The target is an LLM class flavin-dependent oxidoreductase from Actinomycetes.

Target sequence: MPVPRPLHLAAEIGGRPRFDARHYTGLALLAERGTLDFVTLDDSFARPGPDAPAVLARVAPGTRRIGLVPAVTTTHTEPFHVSSAIATLDWVSRGRAGWSTAVSATAAEAALFGRRDAAPGDELWHEAGEVADVAARLWDSWDDDAEIRDVATGRFIDRDRLHYTDFTGRTFSVRGPAIVPRPPQGHPVTVIDGTGAAAREAAVRHADVVLVRADDPLTARTFREEIRNRVAAHGRSPDQLRVLVSLPVELHTSADAVGLARLIADWYGQGAADGFHLRPTDVERDLPLIVDGTVPVLQHHCLLRRFYPGATLREHLGLTRPAGRYARSPRPAGSTPPQPPHPRDETVRTPHTKDAIPGGRT

Starting minibinder sequence: MTPQERWDEFKDALKDEEIPSFIANQGEYSAFLYNEGLISEEEFLEELEEVKEVLKDYDPDLKLEVYADEDGNVTDVKVV

Co-folded model of the target and the binder:
Amino acid sequence: MPVPRPLHLAAEIGGRPRFDARHYTGLALLAERGTLDFVTLDDSFARPGPDAPAVLARVAPGTRRIGLVPAVTTTHTEPFHVSSAIATLDWVSRGRAGWSTAVSATAAEAALFGRRDAAPGDELWHEAGEVADVAARLWDSWDDDAEIRDVATGRFIDRDRLHYTDFTGRTFSVRGPAIVPRPPQGHPVTVIDGTGAAAREAAVRHADVVLVRADDPLTARTFREEIRNRVAAHGRSPDQLRVLVSLPVELHTSADAVGLARLIADWYGQGAADGFHLRPTDVERDLPLIVDGTVPVLQHHCLLRRFYPGATLREHLGLTRPAGRYARSPRPAGSTPPQPPHPRDETVRTPHTKDAIPGGRT
Amino acid sequence: MTPQERWDEFKDALKDEEIPSFIANQGEYSAFLYNEGLISEEEFLEELEEVKEVLKDYDPDLKLEVYADEDGNVTDVKVV
């Protein structure tokens, strides 16, 4: 019989807008004290302040093991920028980065007023899936051994180990290669909330971690079974994907924190999830209670590990480091590298044309 | 929060079988900090003694054992 998967825990650390990175570093350190796999930081277009990836890049040096997963809204963010920002976070965190996709409701509202009767959310999630695909292709555009480390002459780049992606999607094209070397994890972890049907299709194709919002363990188990089956139907291993139930959390007492552990253990024992993504109502009140009360009870039940299994987020999640699309034999020693490629941001939006037919002549 | 303060806050919410692991959890966290070079060996041993005293007061037959690898990194903190 297969060995049960270990329980995975994550927590949202967003809330009221804050401008002090020390606040978020403190919350990430607290989650690290609880041996959580990762923290998420929600994206807010309505607040002033730096983007979630920028905040967590400032958090990364103050932490050692915790995974760092900023939300990124793909609707208004160039795919090349998404790939570069998350690769950079993976480098500065030494292999602890992920990202979670989001779509903008503001863009969906504009599309509705702009004469569309289609479900704008479906189109936005299709585009988000293409962004995730392009990001992975850009991460793979550098082979693991593309950078030649020669202290006497500085660093060289072997252009035979860099690859154009030449991606053409429904609404954009990207040529590549990336401007950041291959991330330490190969692919930073892709997280998608797959509760909605359109988002779930993107998650099945592209996510390493799927979040589902469910109010009971039977519903959660049904989501998990569907997602695992569809992942397998796409030729992906369901054992290289995690399904986490995303729960709101409101804790006021030590008894509430212990009760949460028993709820988690009960749902997990029913096969409802691979783990839980906890969304505190008040992160400053709730996260200490999760860490000090909920975690030790889960560890007693042998559900949660007591020590981090490694240094990277993929290791915490029990996910392999993916080989690059272009992986090949190691470079022969002493080869003269070619001139380095010029990194390019060549994202080109493909216009939607309803008039592509009229007048096409010579 | 000290080991004693944390135990006092949570003790009424825990089942008897949960208590030894709950008390040991702060020893595990101190070991993580020690392994990462964030606290000294002296600081680690001092915090571990506080955890041991709480454990002893709960059940004098229980002991806290610390395991390390060849490099001196702590690999486990167990109640026995």

Every structure and every verdict on binding here is a computed prediction, not an experimental measurement.

What happens when E17D shortens an acidic side chain in the binder's second helix?

The variant scores above the starting design and becomes the reference, the design on which the next round builds. Position 17 keeps its backbone hydrogen bond to target H300 but stops packing against it, while binder S21 gains a hydrogen bond to that histidine. Binder R6 no longer sits near the like charge of target R33, though binder A13 loses a backbone hydrogen bond to target R262. The benefit may come from these surrounding adjustments.

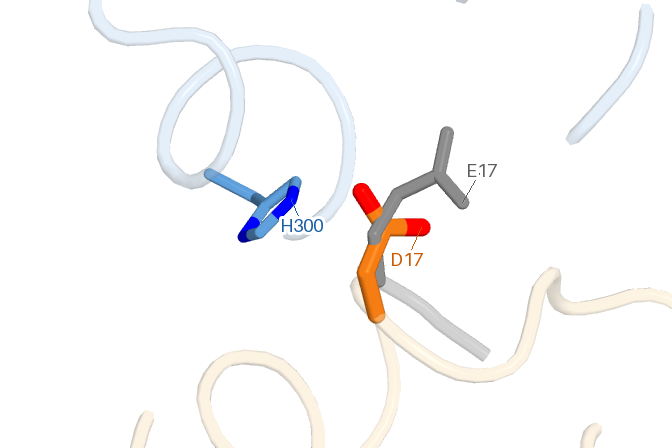
E17D is shown beside target H300, with the old side chain gray, the new one orange and the target blue. Throughout, dashed lines are the polar contacts of just the one model drawn; the text follows the consensus of the predictions, so the two can differ.

How does the design fare with A13Q in the first helix and F32Y in the second?

It scores about level with the reference, and neither mutation is kept. Glutamine adds target S254 to alanine's contacts with A255 and V258. Tyrosine gains a hydrogen bond to target E32 and stays against R65, but loses Y308. The effects may be small or may cancel.

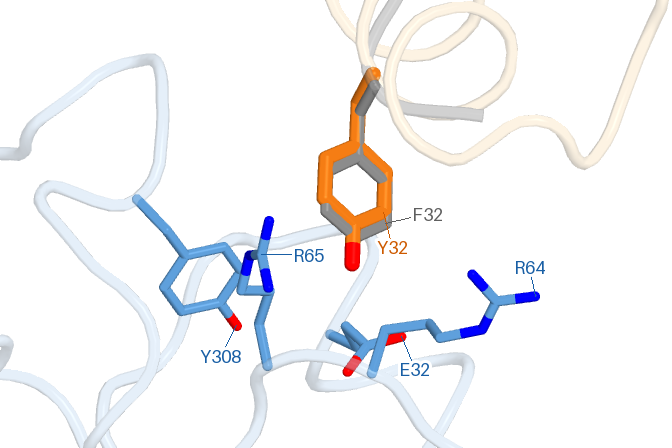
F32Y is shown with target E32, R64, R65 and Y308.

What does S21N do by placing an amide in the second helix?

This mutation is inferior by the score, so serine stays. Asparagine hydrogen bonds to target R306 and the backbone of P296, but only rests against H300, where serine makes a hydrogen bond. Binder E18 also loses its hydrogen bond to target H301. The bonds to these histidines may be worth more than their replacements.

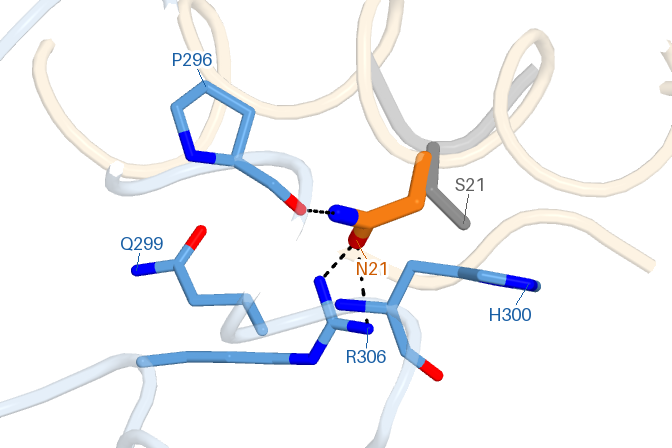
S21N appears among target P296, Q299, H300 and R306.

Suppose F10S exchanges a ring in the first helix for a small polar group: what follows?

The design scores far below the reference and is set aside. Phenylalanine lies against target S254, D292 and G293, whereas the serine variant cannot be placed reliably on the target. This suggests that the ring is an anchor, covering surface that serine cannot reach.

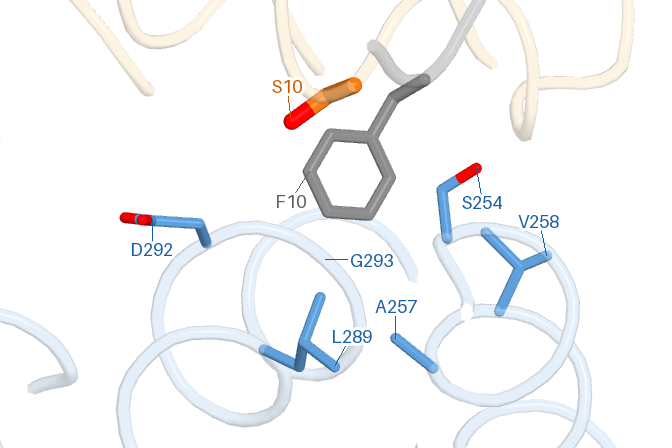
F10S is laid onto the earlier design's pose, near target S254, V258, D292 and G293.

Where do D17S and E28F, which replace two acids in the second helix, leave the design?

They leave it far below the reference by the score, and both are dropped. In the reference, binder D17 makes a backbone hydrogen bond to target H300, and binder E28 forms a salt bridge with target R306. The variant has no dependable predicted arrangement. Phenylalanine cannot pair with arginine's charge, a plausible cause, but neither mutation is tested alone.

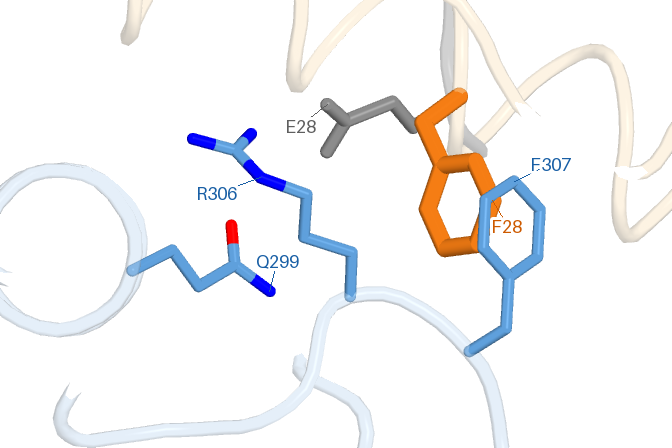
E28F is overlaid on the earlier design's pose beside target Q299, R306 and F307.

What if A13Q is paired with E36H, near the end of the second helix?

This combination is superior by the score and becomes the reference. Glutamine again touches target S254, A255 and V258, now with a backbone hydrogen bond to R262. Histidine stays against target R64 and trades glutamate's salt bridge with R65 for a hydrogen bond to E32, an acid it may suit better as a neighbour. The binder also shifts, bringing its F10 against target V258 and away from D292. The contrast with the earlier A13Q round hints at a role for histidine, without isolating it.

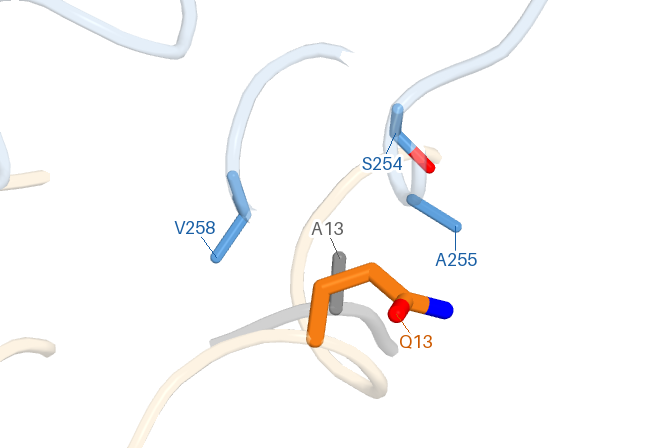
A13Q is drawn with target S254, A255 and V258.

How do W7Y in the first helix and L33D in the second compare with that reference?

Together they score above it, and both carry forward. Neither residue at binder position 7 makes steady contact with the target. At position 33, leucine only grazes target R33, while aspartate forms a salt bridge with it. That charge pairing is the likelier explanation, although a contribution from W7Y cannot be excluded.

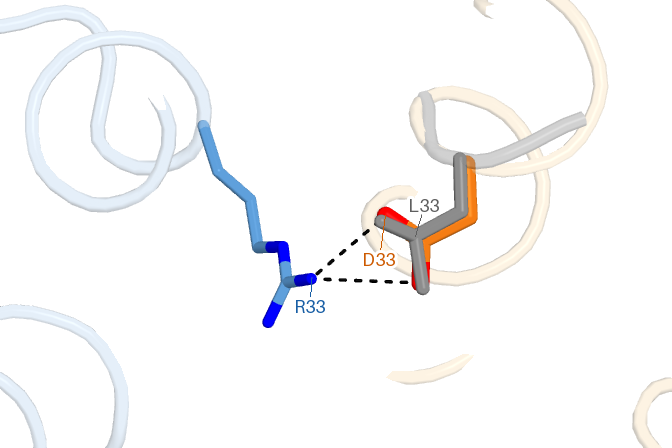
L33D is shown next to target R33.

What comes of combining Q13E in the first helix with L55V in the third?

The pair scores below the reference and is discarded. Glutamate preserves the packing against target S254, A255 and V258, but the binder shifts and the backbone hydrogen bond to R262 disappears. Binder position 55 has no steady target contact before or after. Either the lost bond or altered packing inside the binder could be responsible.

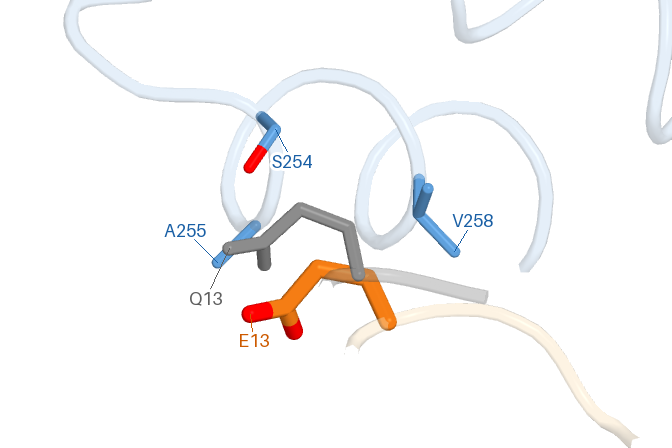
Q13E is shown with target S254, A255 and V258, with the old binder laid onto the new pose.

What is the effect of enlarging a second-helix ring through F22W?

The result is inferior by the score, and phenylalanine remains. Tryptophan still lies against target P296 and adds a hydrogen bond to the backbone of D292. However, the pose moves and binder R6 loses its own bond to that backbone. The larger ring seems to gain a contact at another residue's expense.

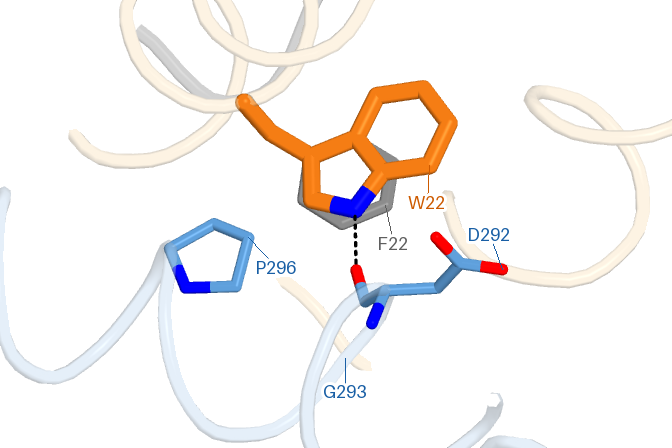
F22W appears beside target D292, G293 and P296.

And if tryptophans enter the second helix and second strand, as Y29W and K78W?

This round scores below the reference, which stands. Binder Y29 rests against target R33 and V291 and hydrogen bonds to the V291 backbone; tryptophan retains only the R33 contact. Binder position 78 merely brushes target R306 in either form. Losing tyrosine's hydroxyl and its fit against V291 is therefore the more probable cause.

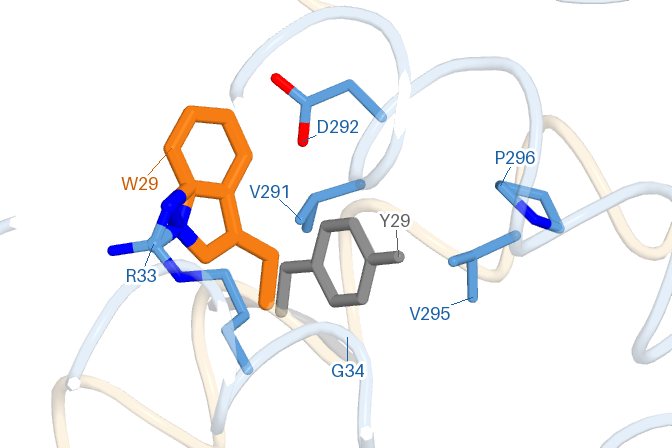
Y29W is drawn among target R33, G34, V291, D292, V295 and P296.

How does the binder respond to L14M, in the loop after the first helix, together with F22D?

It is far inferior by the score, so neither mutation survives. In the reference, binder L14 lightly touches target V258, R262 and V297, and binder F22 covers target P296. The variant yields no trustworthy pose. A charge facing proline's nonpolar ring is probably costly, though methionine may share the blame.

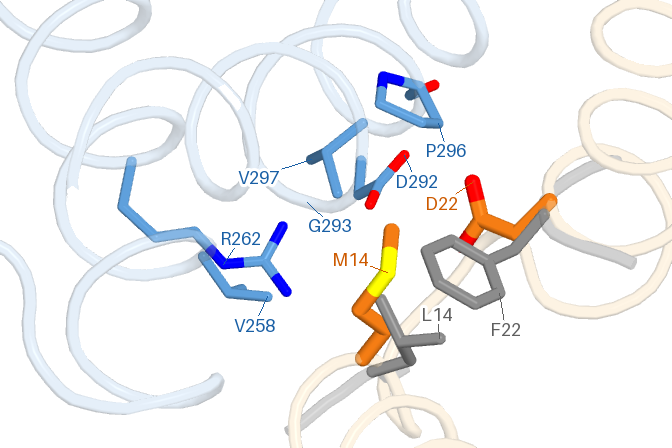
L14M and F22D are laid onto the earlier design's pose, near target V258, R262, P296 and V297.

What does removing a charge from the second strand with D76N do?

The score is essentially unchanged, and the reference keeps aspartate. Binder D76 forms a salt bridge with target R306 and touches F307, while asparagine offers a hydrogen bond to R306. A neutral polar partner appears sufficient here.

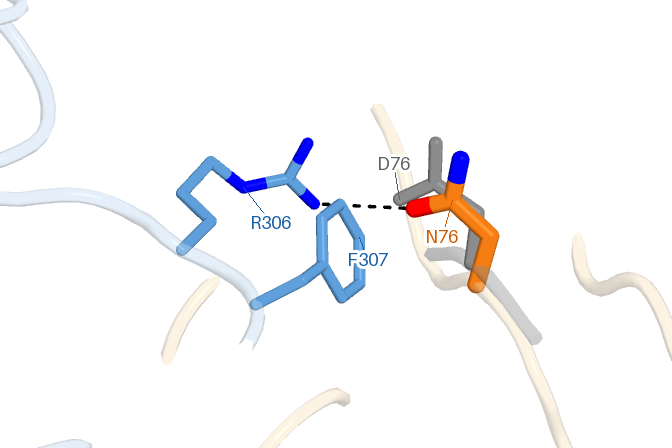
D76N is shown with target R306 and F307.

Where does a round with F32W and N35M, both in the second helix, land?

It lands about even with the reference and is not adopted. Tryptophan contacts target L29, E32 and R33, just as phenylalanine does. Binder position 35 keeps its hydrogen bond to target R64, which uses the binder's backbone and so need not depend on the side chain.

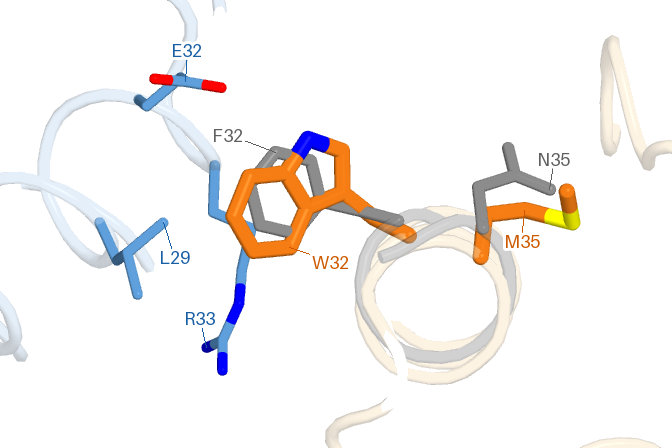
F32W and N35M are shown with target L29, E32 and R33.

What results from H36T in the second helix plus D76W in the second strand?

The variant scores below the reference and is not kept. Threonine loses histidine's hydrogen bond to target E32 and scarcely reaches R64, to which binder N35 also loses its backbone bond. Tryptophan gives up the salt bridge with target R306 and only skims F307. Both sites lose polar contacts, so either could account for the decline.

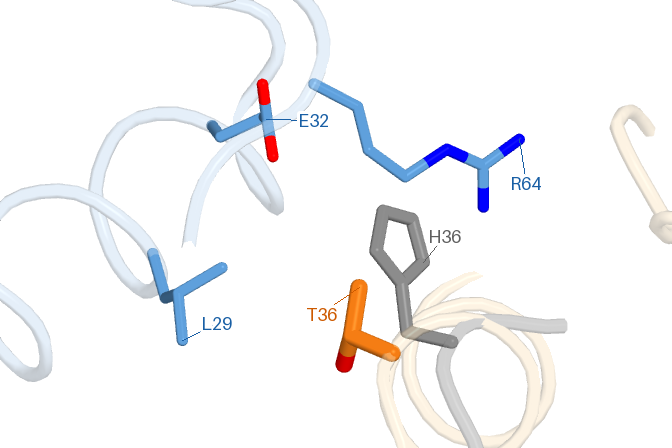
H36T appears with target L29, E32 and R64.

How do aspartates fare in the first and second helices, as E9D and N25D?

They score far below the reference, which is retained. Position 9 keeps its backbone hydrogen bond to target S254, and position 25 still touches target P296. Binder Y29 exchanges packing against target V291 for D292. These modest changes do not explain so large a drop, though a new charge beside P296 may be unfavorable.

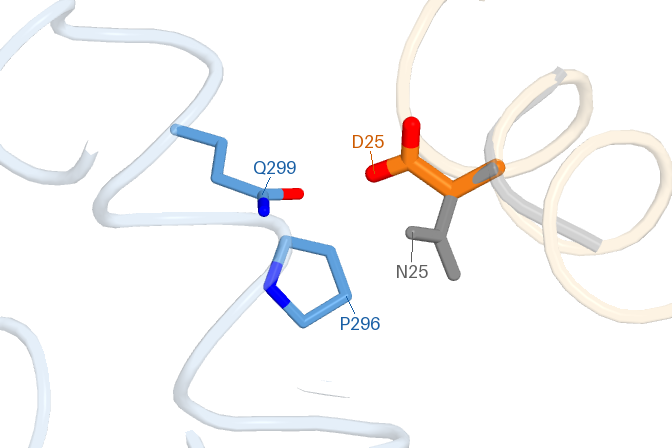
N25D is drawn beside target P296 and Q299.

The best design overall carries W7Y, A13Q, E17D, L33D and E36H. It scores far above the start, and its interface is predicted with confidence.

Final sequence: MTPQERYDEFKDQLKDDEIPSFIANQGEYSAFDYNHGLISEEEFLEELEEVKEVLKDYDPDLKLEVYADEDGNVTDVKVV

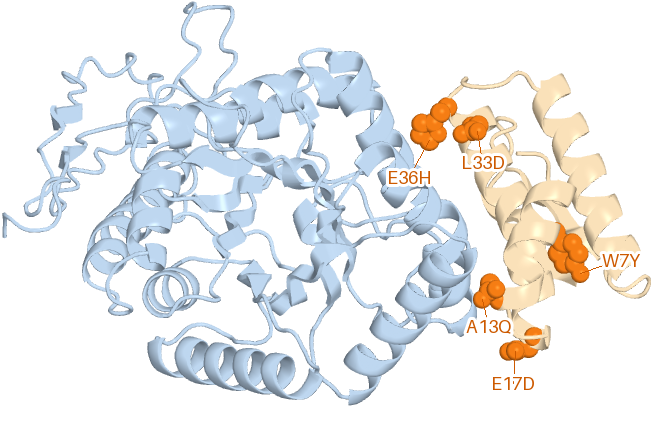
The whole final complex is shown with the target pale blue, the binder pale orange and the side chains that differ from the start as orange spheres.

The predictions favor a binder with aromatic anchors: F10 against target S254, V258 and G293, F22 on target P296, and Y29 bonded to the backbone of target V291. Around these, they favor short polar side chains, binder D17 and S21, at target H300, and acids facing arginines, with binder E28 at target R306 and binder D33 at target R33. Binder Q13 near target A255 and binder H36 near target E32 complete the pattern, though the evidence for positions 13, 28, 29, 33 and 36 comes from paired mutations.

Binder position 32 appears to tolerate other aromatic rings, and position 76 accepts an amide. The predictions disfavor serine at 10, asparagine at 21 and tryptophan at 22. Less certainly, they argue against acids at 13, 22 or 25, and against giving up the polar contacts at 28, 29, 36 and 76.